A glutamine on one of the target's strands lay in the middle of this site, with a histidine and acidic residues in the loops nearby. The target was a DUF6883 domain-containing protein from Entotheonella, possibly just one domain of it, and the binder was a nanobody. All structures and binding effects here were inferred by computation, not observed.

Target sequence: MKLPEGEKAMIPEGKLRNYCLNESHPRGRNKARVFRRALGVTADNPQLLERLIRQSAVEGDAVVLRQDAYGIYYRVELEVEGLHQRERLRTLWIIRHDEEVPRLISAFIV

Starting nanobody: QVQLQESGGGLVQPGGSLRLSCAASGDTSGIVIMGWYRQAPGHQRELVAVKPSKHPAGYTESVKGRFTISRDNARKMVYLQMNSLKPEDTAVYYCNAVKRLSGRTYGEGRQYWGQGTQVTVSS

Folding the sequences together gives this model.
């Protein structure tokens, strides 16, 4: 199953630079370091990661994780070519009950 | 405001099939999602499947490929076709509906629940 409306997926402003690729983030720094080591992507050059996240939203294999008062949560996985090996990109999304497109929660290499 | 009534539960052998039904009544305008949850003894209620009104059905990994949710808007019904049933699928199954509240902005939706129907998968 594919992520609903994945071609219209929204990446919140600052999500990549300030969280997913922020190697100083209290909760996300280890995942950000993995992005640099596995893909060569940092906060200074986020464009490859943005392309891969949008590719996952359209092409990746999706499952539903849960639903709550805010919306439906999806996990998407996509295999991507890394600097040294193939990597598995996991992206997490919400479609809020009052919205129609997926909004990125997080992304990381598994 | 929204009433949900499940039916179709029962005892079935492993590998068998069941079809659950859920009838919605009352003020059903504004329902944006219908779905199924289940709860086994000693476990938390967990999502099984959802059918948003404007999007394709979604499934959890544990039931993907075995269960199919479908929705008949004219009859205000939602169904869960359960195939290749396993003992792990034994649970009370609950119908769920989410209604969008007018004027709410935080993605909030009001949830409604049925009383549940028992599914037992046992040899």
């Amino acid at each position: 199953m594919k992520l609903p409306e994945g071609e219209k997926a929204m990446i919140p402003e600052g999500k990549l630079r300030n969280y997913c690729l922020n190697e100083s983030h209290p909760r996300g720094r280890n995942k950000a370091r993995v992005f640099r080591r596995a893909l060569g992507v940092t906060a200074d050059n986020p464009q490859l990661l943005e392309r891969l996240i949008r590719q996952s939203a359209v092409e990746g294999d999706a499952v539903v994780l849960r639903q709550d008062a805010y919306g439906i949560y999806y996990r998407v996985e996509l295999e991507v070519e890394g600097l040294h090996q193939r990597e598995r990109l996991r992206t997490l999304w919400i479609i809020r009950h009052d919205e129609e497109v997926p909004r990125l929660i997080s992304a990381f290499i598994v | 405001q929204v009433q949900l009534q499940e039916s179709g539960g029962g005892l079935v052998q492993p590998g068998g099939s069941l079809r659950l039904s859920c009838a919605a009544s009352g003020d059903t305008s504004g329902i944006v999602i219908m779905g199924w949850y289940r709860q086994a003894p000693g476990h938390q209620r967990e999502l099984v499947a959802v059918k948003p009104s404007k999007h394709p059905a979604g499934y959890t990994e544990s039931v993907k490929g075995r269960f199919t949710i479908s929705r008949d808007n004219a009859r205000k019904m939602v169904y869960l076709q359960m195939n290749s049933l396993k003992p792990e699928d034994t649970a009370v199954y609950y119908c769920n509906a989410v209604k969008r509240l007018s004027g709410r902005t935080y993605g909030e939706g009001r949830q409604y629940w049925g009383q549940g129907t028992q599914v037992t998968v046992s040899s």

Numbering runs sequentially along each chain, without an antibody scheme. At the start, the binder's framework residue Y37 hydrogen-bonded to that glutamine, target Q67. CDR2 reached target P4, V64, I72 and E100, while CDR3 met target A69, H97 and D98. Every change was made to the binder, on the best design so far, which I'll call the template.

The first design was Q111F in CDR3, where the glutamine only grazed target Q67, D68 and A69. The bottom line was improved predicted binding, so F111 entered the template. The ring packed against Q67 and D68, probably giving them a broad, rigid surface that the flexible glutamine had not.

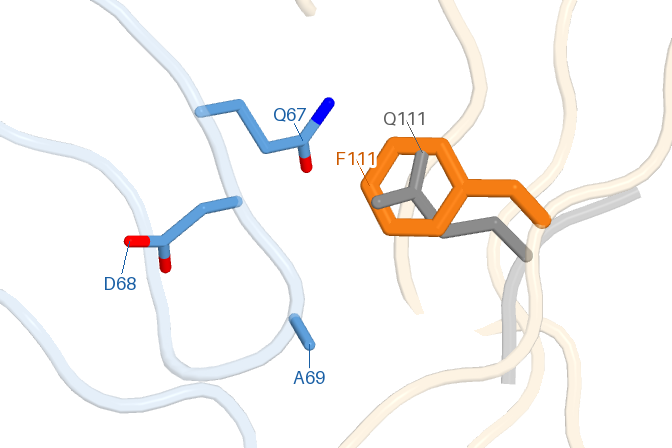
Q111F beside target Q67, D68 and A69, with the old side chain gray, the new one orange and target residues blue. Only one of the repeated predictions is pictured each time, with dashes for its possible hydrogen bonds; some don't hold up in repeat predictions, and the text doesn't count them.

F111L replaced that ring, which rested on target Q67 and D68. Modelled in complex, this variant seemed a far weaker binder, and F111 stayed. Leucine touched target A69 instead, suggesting that flat shape mattered here more than hydrophobicity alone.

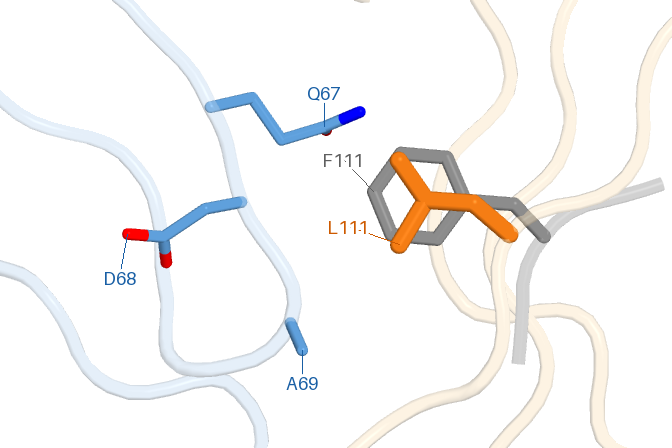
F111L with target Q67, D68 and A69.

H55Q in CDR2 came with E108L in CDR3. H55 had packed on target P4 and E100 and hydrogen-bonded to the E100 backbone, while E108 brushed target A69, Y70 and H97. The prediction was about level with the template, which was retained. Q55 kept only P4, L108 leaned on Y70, and binder N96 gained a hydrogen bond to target Q67. Gains and losses may have cancelled.

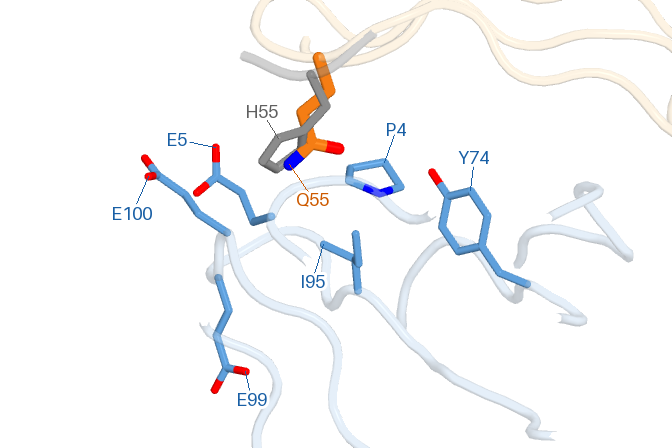
H55Q with target P4, E5, Y74, I95, E99 and E100.

A57W and G58L were combined in CDR2. Both original residues lightly touched target M1, and G58 also skimmed target V64. The variant was expected to lose a great deal of affinity and was dropped. No reliable bound arrangement emerged. Crowding beside the target's strand seemed plausible, though either change could have been responsible.

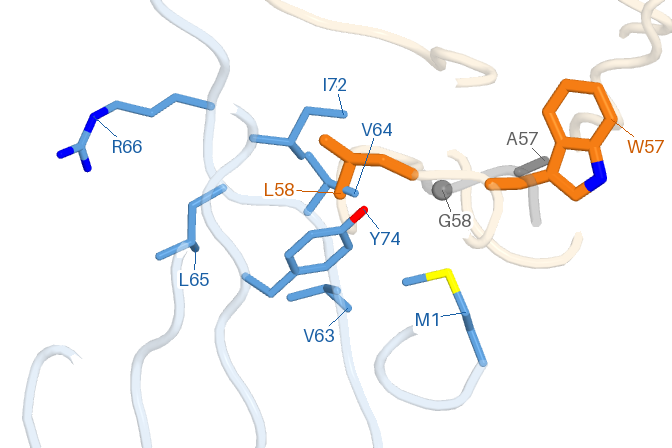
A57W and G58L laid onto the earlier design's pose, near target M1, V63, V64, L65, R66, I72 and Y74.

G58R changed only the glycine beside target M1 and V64. It came out with much poorer predicted binding, leaving the template as it was. Again the complex could not be placed with confidence. Since both leucine and arginine accompanied this result, position 58 probably lacked room for a large side chain or needed glycine's backbone freedom.

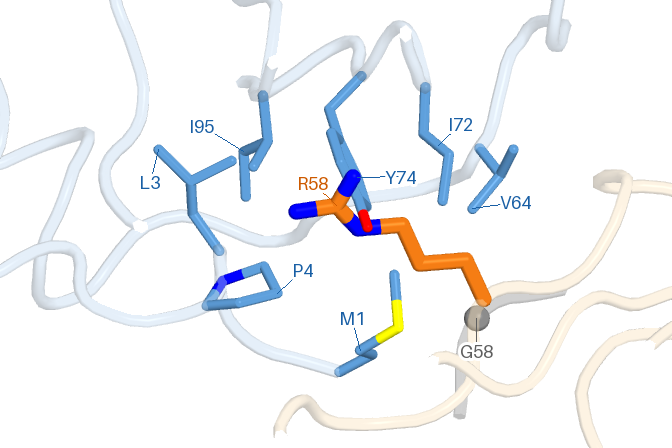
G58R laid onto the earlier design's pose, near target M1, L3, P4, V64, I72, Y74 and I95.

I33F altered a CDR1 residue that, in the template, lay against target Q67 and I72. The modelled variant looked much weaker and was set aside. Phenylalanine kept I72 but exchanged Q67 for target H97. A bulky, rigid ring may have fitted badly at this central spot.

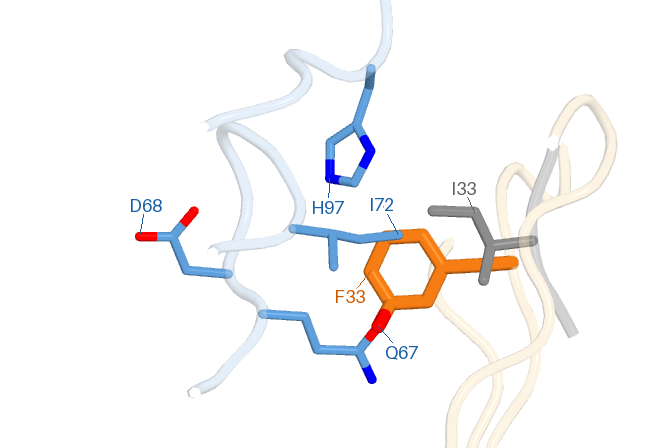
I33F with target Q67, D68, I72 and H97.

I33T was paired with G107K in CDR3. I33 had packed on target Q67 and I72, and the G107 backbone had hydrogen-bonded to target D98. The pair was a predicted improvement and became the template. T33 made only light contact, whereas K107 lay along D98 and formed a salt bridge with it. Binder V32, V50 and P52 gained packing on target H97, V64 and I72, respectively. The smaller threonine may have let its neighbours settle closer, and lysine suited the acidic loop, but their contributions could not be separated.

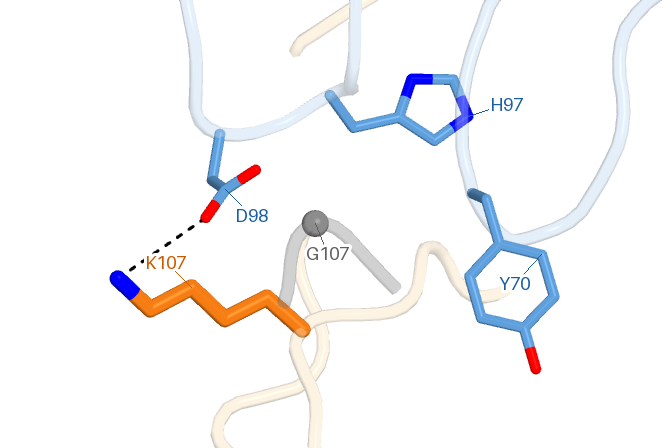
G107K with target Y70, H97 and D98.

V98P replaced a CDR3 valine that rested on target H97. Affinity was predicted to fall sharply, so valine stayed. Proline contacted target Q67 instead, while binder K107 lost its packing on target D98 and binder E108 came off target A69 and Y70. Proline restricts the backbone and lacks an amide hydrogen, so it probably distorted CDR3.

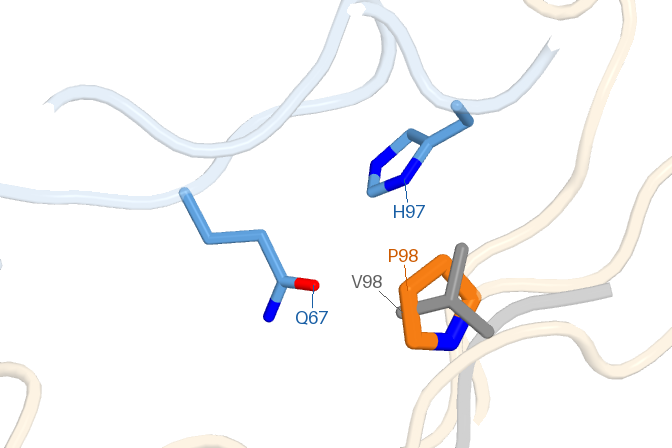
V98P with target Q67 and H97.

Y59D changed a CDR2 residue whose backbone hydrogen-bonded to the backbone of target V64. Predicted binding was essentially unaffected, and the template kept tyrosine. Aspartate made the same bond, which likely explained the tolerance, since that bond does not involve the side chain.

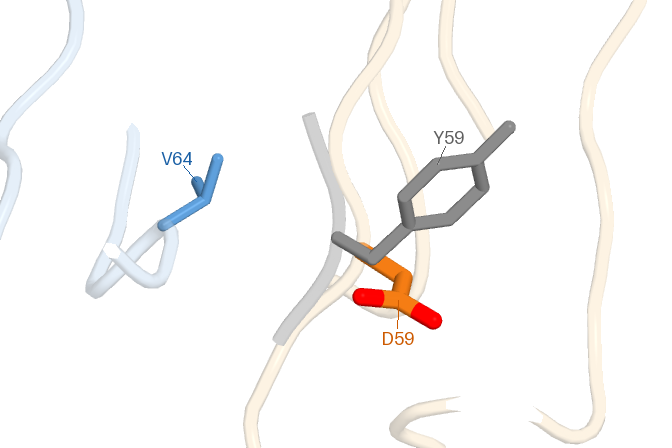
Y59D with target V64.

K107N removed the lysine that packed and salt-bridged with target D98. In the model, the variant seemed no different as a binder, and K107 remained. Asparagine still lay against D98 without the salt bridge. That charge pair was apparently worth little, so it was a doubtful explanation for the earlier gain from I33T with G107K.

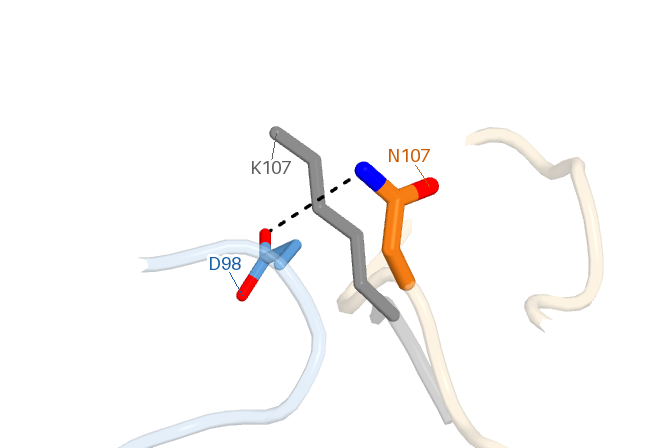
K107N with target D98.

P52L in CDR2 came with R100Y in CDR3. The proline had packed on target I72 and the arginine on target D98. This was a large predicted step back, and neither change was kept. Both replacements retained those partners, although binder P56 lost target P4 and binder E108 lost target Y70. The loops may have shifted, or the missing positive charge near D98 may have mattered, but the contacts did not clearly explain so large a drop.

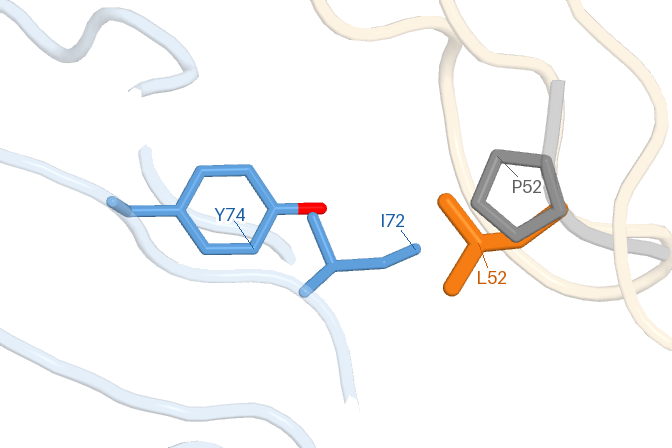
P52L with target I72 and Y74.

V50L was combined with F111Y. In CDR2, V50 had touched target V64 and I72, while F111 sat on target Q67 and D68. The variant was expected to lose affinity and was not carried forward. L50 added Q67, and Y111 hydrogen-bonded to the backbone of target D68 and A69 but no longer packed on Q67. Elsewhere, binder H55 lost its bond to target E100, and binder V98 left target H97. The new hydrogen bonds apparently did not make up for the disturbed fit, whichever change caused it.

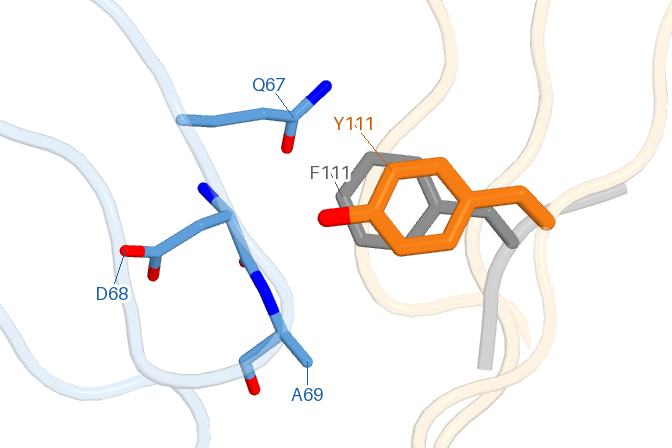
F111Y with target Q67, D68 and A69.

P52K and P56I replaced the CDR2 prolines, which had packed on target I72 and P4, respectively. The result was better predicted binding, and both changes joined the template. K52 lay along target I72 and I95, hydrogen-bonded to the backbone of target H97 and E99, and salt-bridged to target E100, which binder K54 released. I56 covered target P4, E5, I95 and E100, and the backbone of binder A57 gained a bond to target Y74. Lysine plausibly fitted because its carbon chain crossed hydrophobic surface while its charged tip reached an acidic loop. Neither change was tested alone, so they shared the credit.

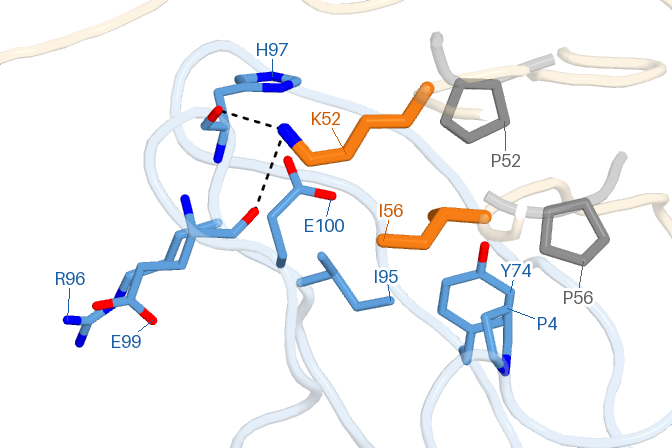
P52K and P56I with target P4, Y74, I95, R96, H97, E99 and E100.

E108L was tried by itself, with the glutamate now packed on target A69 and Y70. The modelled complex seemed about as strong as before, so E108 stayed. Leucine touched the same residues, suggesting that this contact needed some carbon surface but no particular charge.

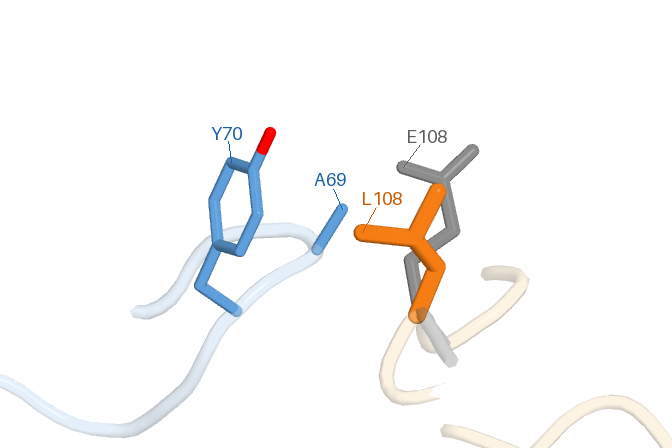
E108L with target A69 and Y70.

I56L came with F111G. I56 had covered target P4, E5, I95 and E100, and F111 had covered target Q67 and D68. The pair was a predicted regression and was discarded. Leucine kept only P4 and E100, and glycine made no lasting contact. Both sites lost packing, so either could have contributed.

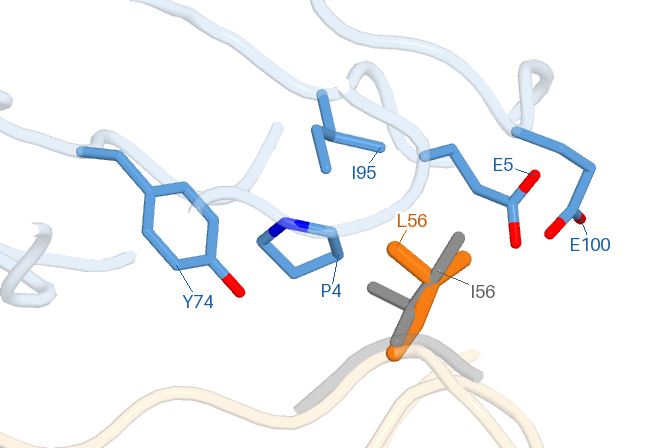
I56L with target P4, E5, Y74, I95 and E100.

T33E replaced a threonine that by then hydrogen-bonded to target Q67 and packed on target I72. Affinity was expected to hold, and the template kept T33. Glutamate preserved both contacts and added packing and a hydrogen bond to target H97. However, binder V32 lost H97 and binder K52 lost its salt bridge to target E100, perhaps evening things out. Unlike phenylalanine, this larger residue was flexible and polar, which may explain why it fitted.

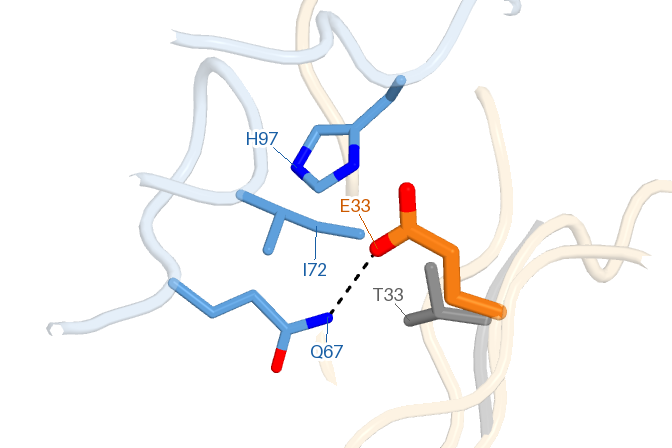
T33E with target Q67, I72 and H97.

V98L enlarged the valine resting on target H97. Predicted binding came out much the same, and V98 was retained. Leucine still packed on H97, although binder G109 lost its backbone bond to target A69. The position apparently accepted a little more bulk, provided the backbone was not constrained as it had been with proline.

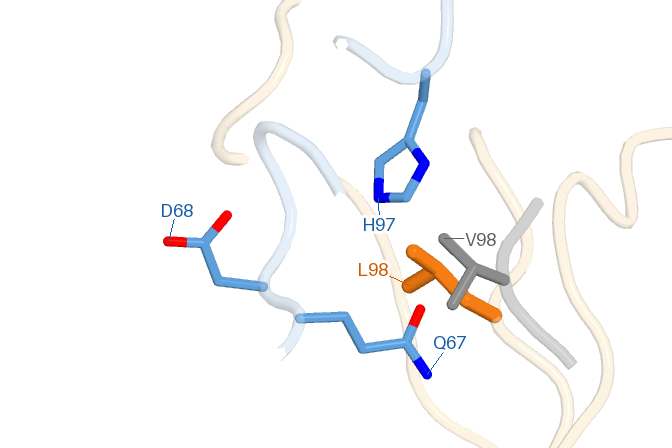
V98L with target Q67, D68 and H97.

The best design overall carried I33T, P52K, P56I, G107K and Q111F. It was predicted to bind far better than the starting nanobody, with a confidently modelled interface.

Final nanobody: QVQLQESGGGLVQPGGSLRLSCAASGDTSGIVTMGWYRQAPGHQRELVAVKKSKHIAGYTESVKGRFTISRDNARKMVYLQMNSLKPEDTAVYYCNAVKRLSGRTYKEGRFYWGQGTQVTVSS

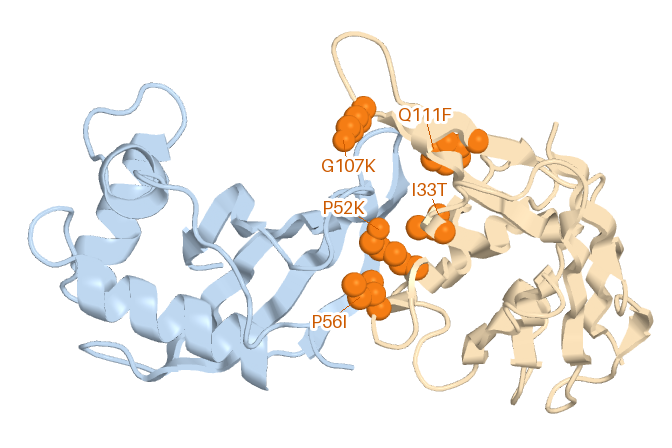
The final complex, with the target pale blue, the binder pale orange and side chains that differ from the start as orange spheres.

For this target, the predictions favored phenylalanine at binder position 111, against target Q67 and D68, which was the clearest gain from a single change. In CDR2 they favored K52 and I56 together, with lysine reaching across target I72 and I95 to the E100 loop and isoleucine covering the surface around target P4. Position 33 suited a polar residue able to bond to target Q67, and position 98 suited valine or leucine against target H97.

Around these, the final model had hydrogen bonds from binder Y37 and N96 to target Q67, backbone pairing of binder Y59 with target V64, and salt bridges from binder E61 and K64 to target R75 and D61. Side-chain identity mattered little in the changes tried at binder positions 59, 107 and 108.

The predictions argued against a large side chain at binder position 58, phenylalanine at 33, proline at 98 and leucine at 111. They also disfavored P52L with R100Y, V50L with F111Y, and I56L with F111G, though only as pairs. Extra hydrogen bonds or salt bridges did not reliably improve predicted binding, especially when existing packing was lost along the way.